User: The target is a DUF6869 domain-containing protein from Xanthomonas.

Target sequence: MKPNEIQRWAQTYIEAQKRQITNTEDPLWWAVDLFFELMESKPEACWEVLVEISRCNPPEGVISIAGAGPLEDLIDSHGNRFIDQIEVEAERNSVFRKMLDAVWESSDNTTWSRIMEIRSQK

Starting minibinder: MSEEERALAEVLRALGVDPTEEEIEALLSSPNSRAIEIFRQLLIASGVDPKKPDKRLRYAALRIMLGDR

Folding the sequences together gives this model.
């Protein structure tokens, strides 16, 4: 996915969540729905958008929504693939670190042990 | 009951949770980390696997609970 498409997705996602849209007919809904469409087929795009969201200075509610929603889904479905990148981003990006704090405990003990170690570091 | 409270209650019922009015208010008024934990506990108490609820409904609940205004 092209860099400008990632940026547009991230900005639209933040705006959609700020407006608290609750229906699928809203013109901004596609940014929320695209995670569902791409999580299995293009998890790298989902990762890039989550990182971009964390760098756009989102409201704290949006950080938590992104963390407990699509970031948790990425970790649950693809955690082993992204765990090293998660560690690097959490070390250098405090907003991403807050997003990671919202992720629910995984049943995959290996990945979850790494997440807990990352979250315990300051 | 506000529109926001009704919307949250409807989403939670679709997830298999039957929340009280007090639980809905707690979800909407608590700090983000506490609200997320209450939501997880409500799913567990209702026999729903907190890791694998319907993803669209879970995202909708999170958006109602935690979205900025």
């Amino acid at each position: 996915m092209k860099p400008n498409e990632i940026q547009r997705w991230a900005q639209t996602y933040i705006e959609a969540q700020k407006r608290q849209i609750t229906n699928t007919e809203d013109p901004l809904w596609w940014a929320v729905d695209l995670f569902f469409e791409l999580m299995e087929s293009k998890p790298e795009a989902c990762w890039e958008v989550l990182v971009e969201i964390s760098r756009c200075n989102p409201p704290e509610g949006v950080i938590s929504i992104a963390g407990a929603g699509p970031l948790e889904d990425l970790i649950d479905s693809h955690g082993n693939r992204f765990i090293d990148q998660i560690e690097v981003e959490a070390e250098r990006n405090s907003v991403f670190r807050k997003m990671l704090d919202a992720v629910w405990e995984s049943s995959d003990n290996t990945t979850w042990s790494r997440i807990m170690e990352i979250r315990s570091q300051k | 009951m506000s529109e926001e409270e009704r919307a949250l209650a409807e989403v939670l019922r679709a997830l298999g949770v039957d929340p009280t009015e007090e639980e809905i208010e707690a979800l909407l008024s608590s700090p983000n980390s506490r609200a997320i934990e209450i939501f997880r506990q409500l799913l567990i108490a209702s026999g729903v696997d907190p890791k694998k609820p319907d993803k669209r409904l879970r995202y909708a609940a999170l958006r109602i609970m935690l979205g900025d205004r």

Model: All structures and binding effects discussed here are computed predictions, not measurements.

User: The first candidate is R69K, at a binder loop residue with no steady target contact. What happens?

Model: Predicted affinity is essentially unchanged, so the starting design remains the parent. Lys69 finds no lasting partner either.

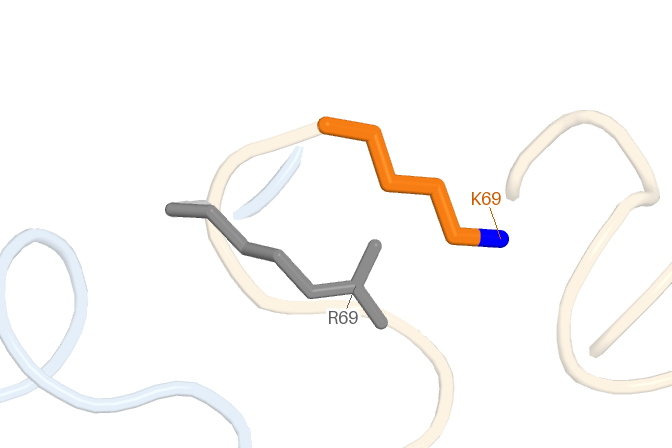
R69K, with the old binder overlaid on the new pose, the old side chain gray and the new orange; target residues, blue in close-ups, are too distant to appear. Here and below, any dashes link polar atoms that lie close in one sampled model; a bond that most other predictions lack is treated as absent in the text.

User: What about R58K in helix 4? Arg58 hydrogen-bonds to the backbone of target Ala68 and forms a salt bridge with Asp73.

Model: Predicted affinity increases, making this the new parent. Lys58 keeps the hydrogen bond, pairs with target Glu72 instead and packs against Trp104. The slimmer side chain may fit better there. Binder Tyr59, Arg63 and Asp68 also gain contacts.

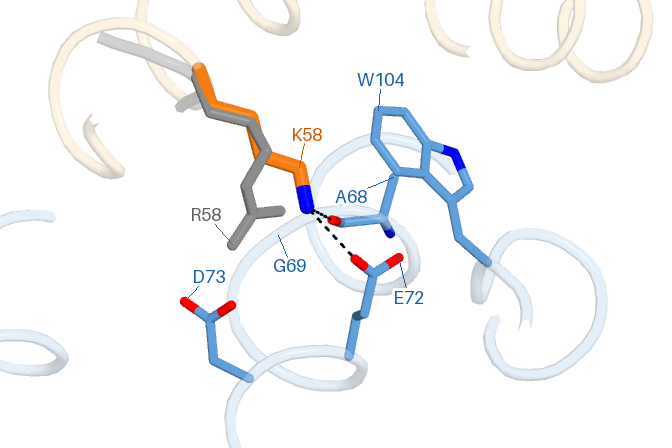
R58K with target Ala68, Glu72, Asp73 and Trp104.

User: Next come E4N, K55V and L62V together. In helix 1, Glu4 hydrogen-bonds to target Gln20. In helix 4, Lys55 meets target Phe36 and Asp73, while Leu62 rests on Ala68.

Model: Predicted affinity decreases sharply, and no reliable complex emerges. Valine cannot replace the lysine's salt bridge and suits helices poorly, but the three effects cannot be separated.

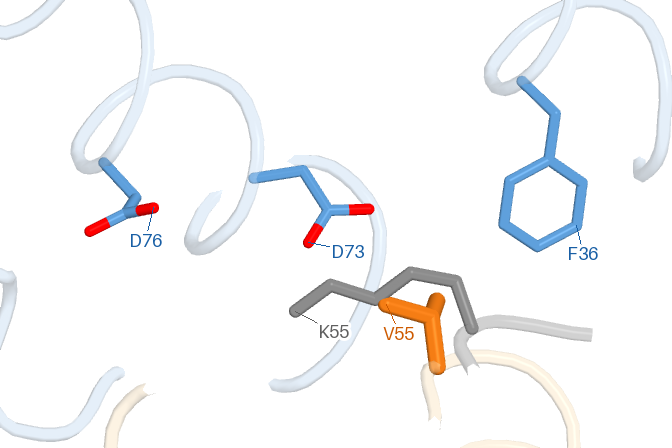
K55V with target Phe36, Asp73 and Asp76.

User: And L66I? Leu66, in helix 4, lies against target Ser64 and Ile65.

Model: This lowers predicted affinity. Ile66 keeps those neighbors and adds target Gly61 and Gln20, but binder Asn32 loses its hydrogen bonds to target Glu60 and Ser64. Branching near the backbone may shift how the binder sits.

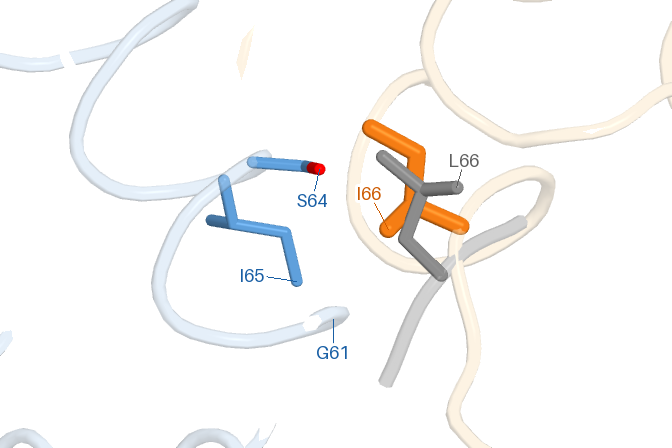
L66I with target Gly61, Ser64 and Ile65.

User: How do F39Y, L62W and R63E fare? Phe39 in helix 3 touches target Trp104, and Leu62 touches Ala68. Arg63 in helix 4 contacts target Ala16, Gln20, Ile21, Trp29 and Asp26.

Model: There is a large decrease in predicted affinity, with no dependable binding arrangement. Tryptophan may crowd target Ala68, and glutamate may repel Asp26, though no single cause is established.

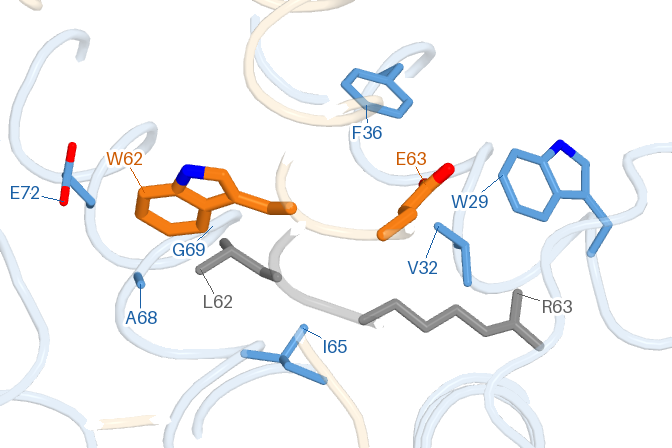
R63E and L62W with target Trp29, Val32, Ile65 and Ala68.

User: Consider N32I, K51R and R56A. Asn32 in helix 3 hydrogen-bonds to target Glu60 and Ser64. Loop residue Lys51 meets target Asp76 and Ser106, and Arg56 in helix 4 meets Asp33 and Phe36.

Model: Predicted affinity decreases. Ile32 merely leans on target Glu60, Arg51 bonds to the Ser106 backbone but loses Asp76, and Ala56 only grazes Phe36. The lost hydrogen bonds and salt bridges plausibly share the cost.

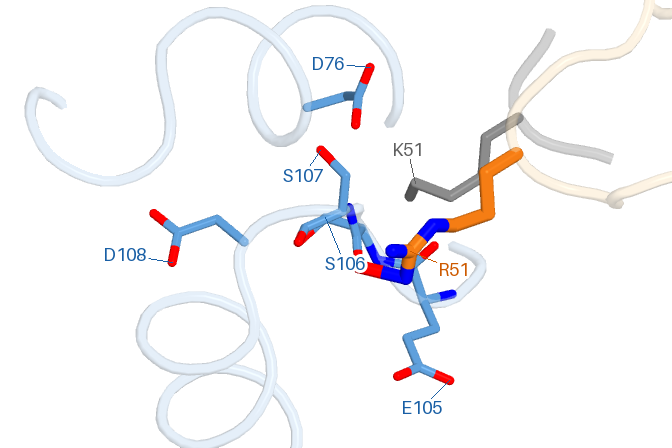
K51R with target Asp76, Glu105 and Ser106.

User: What does E3P do? Glu3, in helix 1, has no persistent target contact.

Model: Predicted affinity holds about level, and the parent stays. Pro3 is also off the interface, and a helix's first turn often tolerates proline.

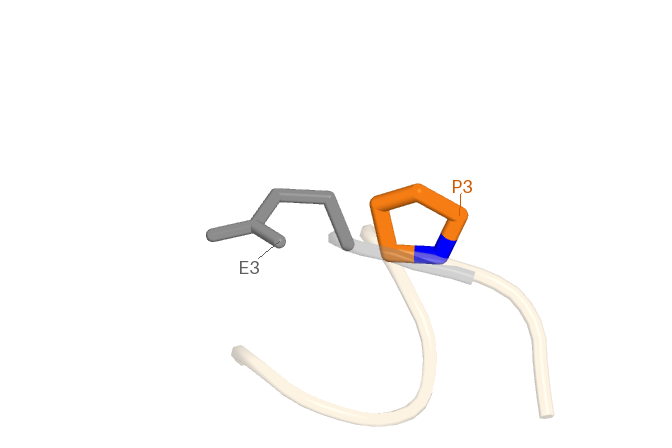
E3P, with no target residue near enough to draw.

User: What about K55N? Lys55 packs on target Phe36 and forms a salt bridge with Asp73.

Model: This substitution alone decreases predicted affinity steeply, leaving the placement of the binder uncertain. Short, neutral asparagine probably supplies neither the reach nor the charge this site favors.

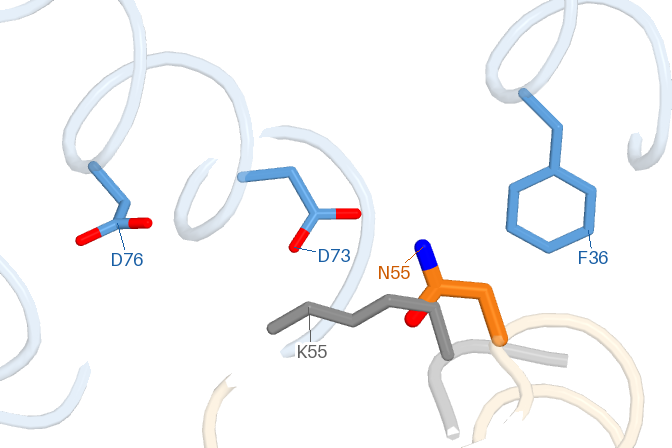
K55N with target Phe36, Asp73 and Asp76.

User: Another candidate combines R34E, I36L and D68G. In helix 3, Arg34 has no steady partner and Ile36 touches target Trp104. Loop residue Asp68 touches target Gln20.

Model: Predicted affinity increases greatly, and all three carry forward into the new parent. Leu36 packs on target Ala102, Glu34 stays clear of the target, and Gly68 just brushes Gln20. The leucine's fit may help, but this candidate cannot apportion credit.

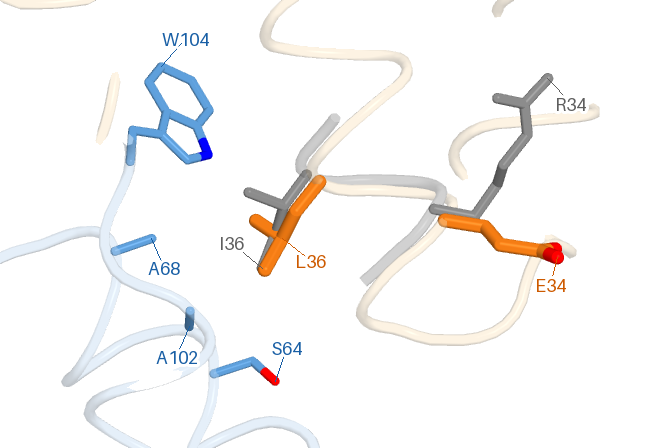
I36L and R34E with target Ser64, Ala68, Ala102 and Trp104.

User: And S30M, at a loop serine with no regular target contact?

Model: An increase in predicted affinity makes this the parent. Met30 has no steady partner either, so the contacts do not explain the gain.

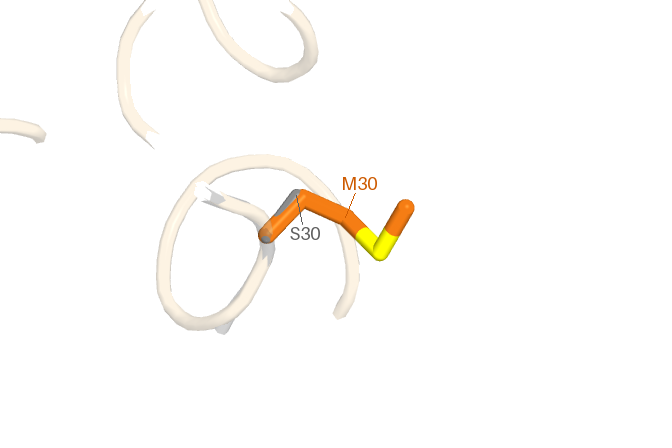
S30M, with no target residue close enough to show.

User: What happens with L36I? Leu36 now sits against target Ala68 and Ala102.

Model: Predicted affinity decreases substantially. Ile36 leaves both alanines and touches target Trp104 instead. This isolated reversal supports leucine's part in the earlier gain: its branch, farther from the backbone, probably fits over the small alanines better.

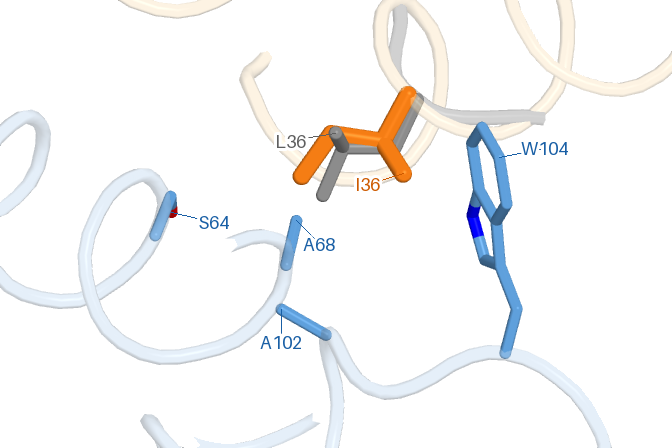
L36I with target Ser64, Ala68, Ala102 and Trp104.

User: Next are L43Y, K51V and L62R. Leu43 in helix 3 touches target Trp104. Lys51 pairs with target Glu72 and Asp76 and contacts Trp104 and Glu105. Leu62 covers target Ile65 and Ala68.

Model: The decrease in predicted affinity is severe, and no convincing complex forms in the model. Removing salt bridges, putting charge on a nonpolar patch and adding bulk beside target Trp104 could each contribute.

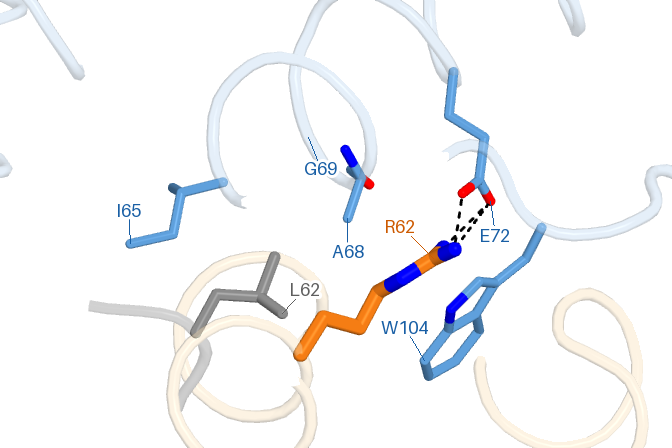
L62R with target Ile65, Ala68, Glu72 and Trp104.

User: How about K55M, L66F and G67N? Lys55 holds target Phe36 and Asp73, and Leu66 contacts Gly61, Ser64 and Ile65. Loop residue Gly67 skims target Gln17, Lys18, Gln20 and Ile65.

Model: Together they greatly decrease predicted affinity. Met55 keeps target Phe36 but loses Asp73, Phe66 retains the leucine's neighbors, and Asn67 bonds to the backbone of target Lys18 and Arg19. Binder Asn32 loses its bond to target Glu60. The missing charge is a plausible cause, consistent with K55N, but is not isolated.

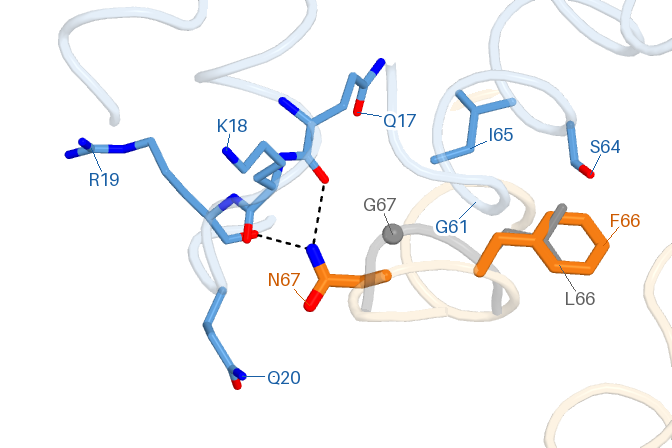
L66F and G67N with target Lys18, Arg19, Gly61, Ser64 and Ile65.

User: And L66A alone, at that leucine over target Gly61, Ser64 and Ile65?

Model: Predicted affinity decreases by a wide margin. Ala66 no longer reaches target Ser64, and binder hydrogen bonds to target Glu60 and Gln20 disappear. Every replacement at 66 has coincided with losing the Glu60 bond, suggesting that leucine's size and shape help seat the binder.

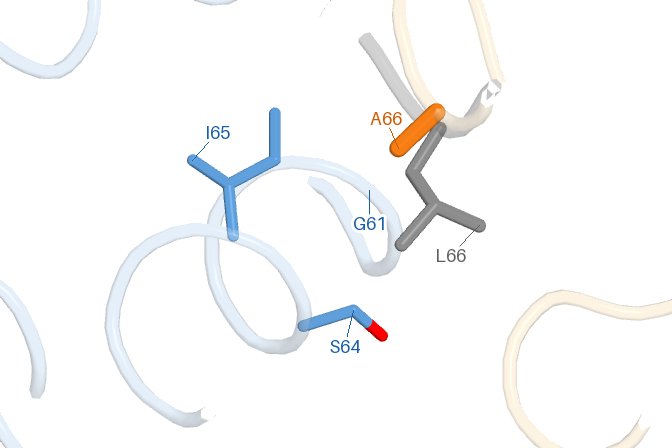
L66A with target Gly61, Ser64 and Ile65.

User: What of K58R, R63Q and G67S? Lys58 contacts target Ala68, Glu72 and Trp104. Arg63 hydrogen-bonds to target Gln17, Gln20 and Ile21, and Gly67 lies lightly beside that region.

Model: A large decrease in predicted affinity follows. Arg58 returns to target Asp73, Gln63 loses Gln20, and Ser67 contacts Gln17 and Gln20. Binder Phe39, Leu43 and Pro50 all leave target Trp104, despite new contacts from binder Glu37 and Arg40. That disrupted packing may matter, though no one substitution can be blamed.

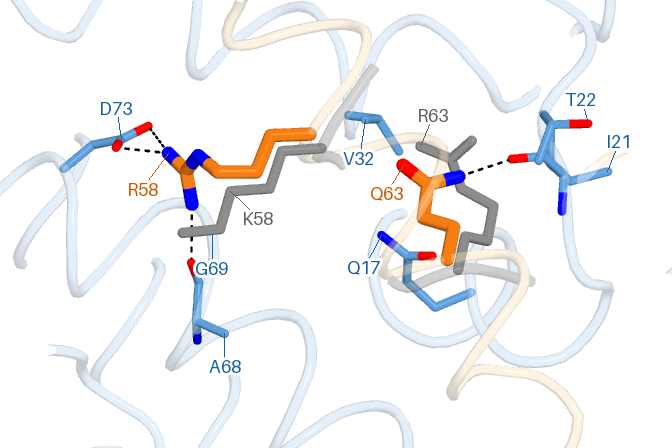
R63Q and K58R with target Gln17, Ile21, Ala68 and Asp73.

User: What does R40Q do? Arg40, in helix 3, lies against target Trp104.

Model: It decreases predicted affinity. Gln40 still touches the tryptophan, but binder Lys51 loses its bonds to target Glu72 and the Trp104 backbone. Arginine may help organize this area, and its charge suits an aromatic ring.

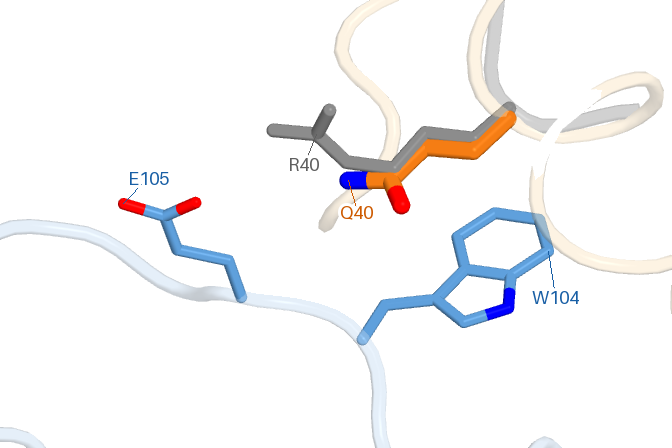
R40Q with target Trp104 and Glu105.

User: And R56M? Arg56 forms a salt bridge with target Asp33 and packs on Phe36.

Model: Here predicted affinity decreases. Met56 keeps target Phe36 and adds Trp29, but the extra packing apparently cannot replace the salt bridge. Alanine, tried earlier in combination, lost that bridge too.

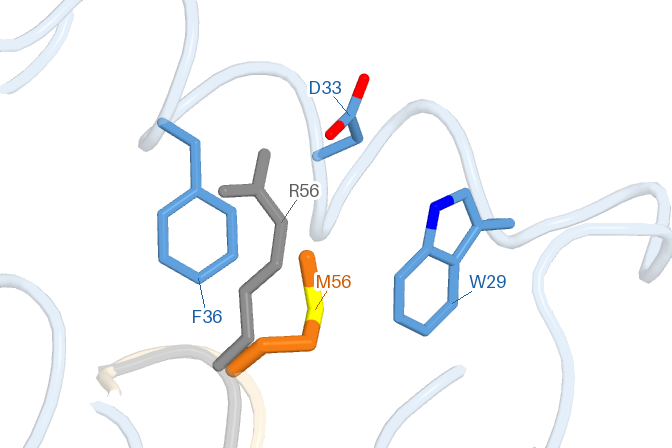
R56M with target Trp29, Asp33 and Phe36.

User: Which design is best overall, and what does this target want?

Model: The best carries S30M, R34E, I36L, R58K and D68G, with a confidently modelled interface and much higher predicted affinity than the start.

Its sequence is: MSEEERALAEVLRALGVDPTEEEIEALLSMPNSEALEIFRQLLIASGVDPKKPDKRLKYAALRIMLGGR

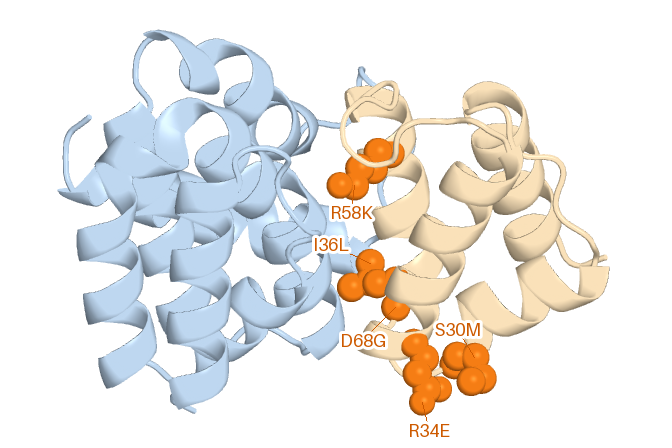
The final complex, with the target pale blue, the binder pale orange and side chains that differ from the start as orange spheres.

The predictions favor positive side chains facing the target's acidic residues: binder Lys55 at Asp73, Arg56 at Asp33, Lys58 at Glu72, and Lys51 at Glu72 and Asp76. They also favor leucine at 36, over target Ala68 and Ala102, and at 66, over Gly61, Ser64 and Ile65. Binder Arg40 is preferred to glutamine against target Trp104.

Other contacts are less directly tested. Binder Phe39, Leu43 and Pro50 surround target Trp104, Tyr59 and Leu62 pack around Ala68 to Pro70, Asn32 bonds to Glu60 and Ser64, and Arg63 holds Gln17, Gln20 and Ile21.

The predictions argue against neutralizing binder positions 55 or 56, putting isoleucine at 36 or 66, or shrinking Leu66. Even replacements with similar chemistry need the right shape.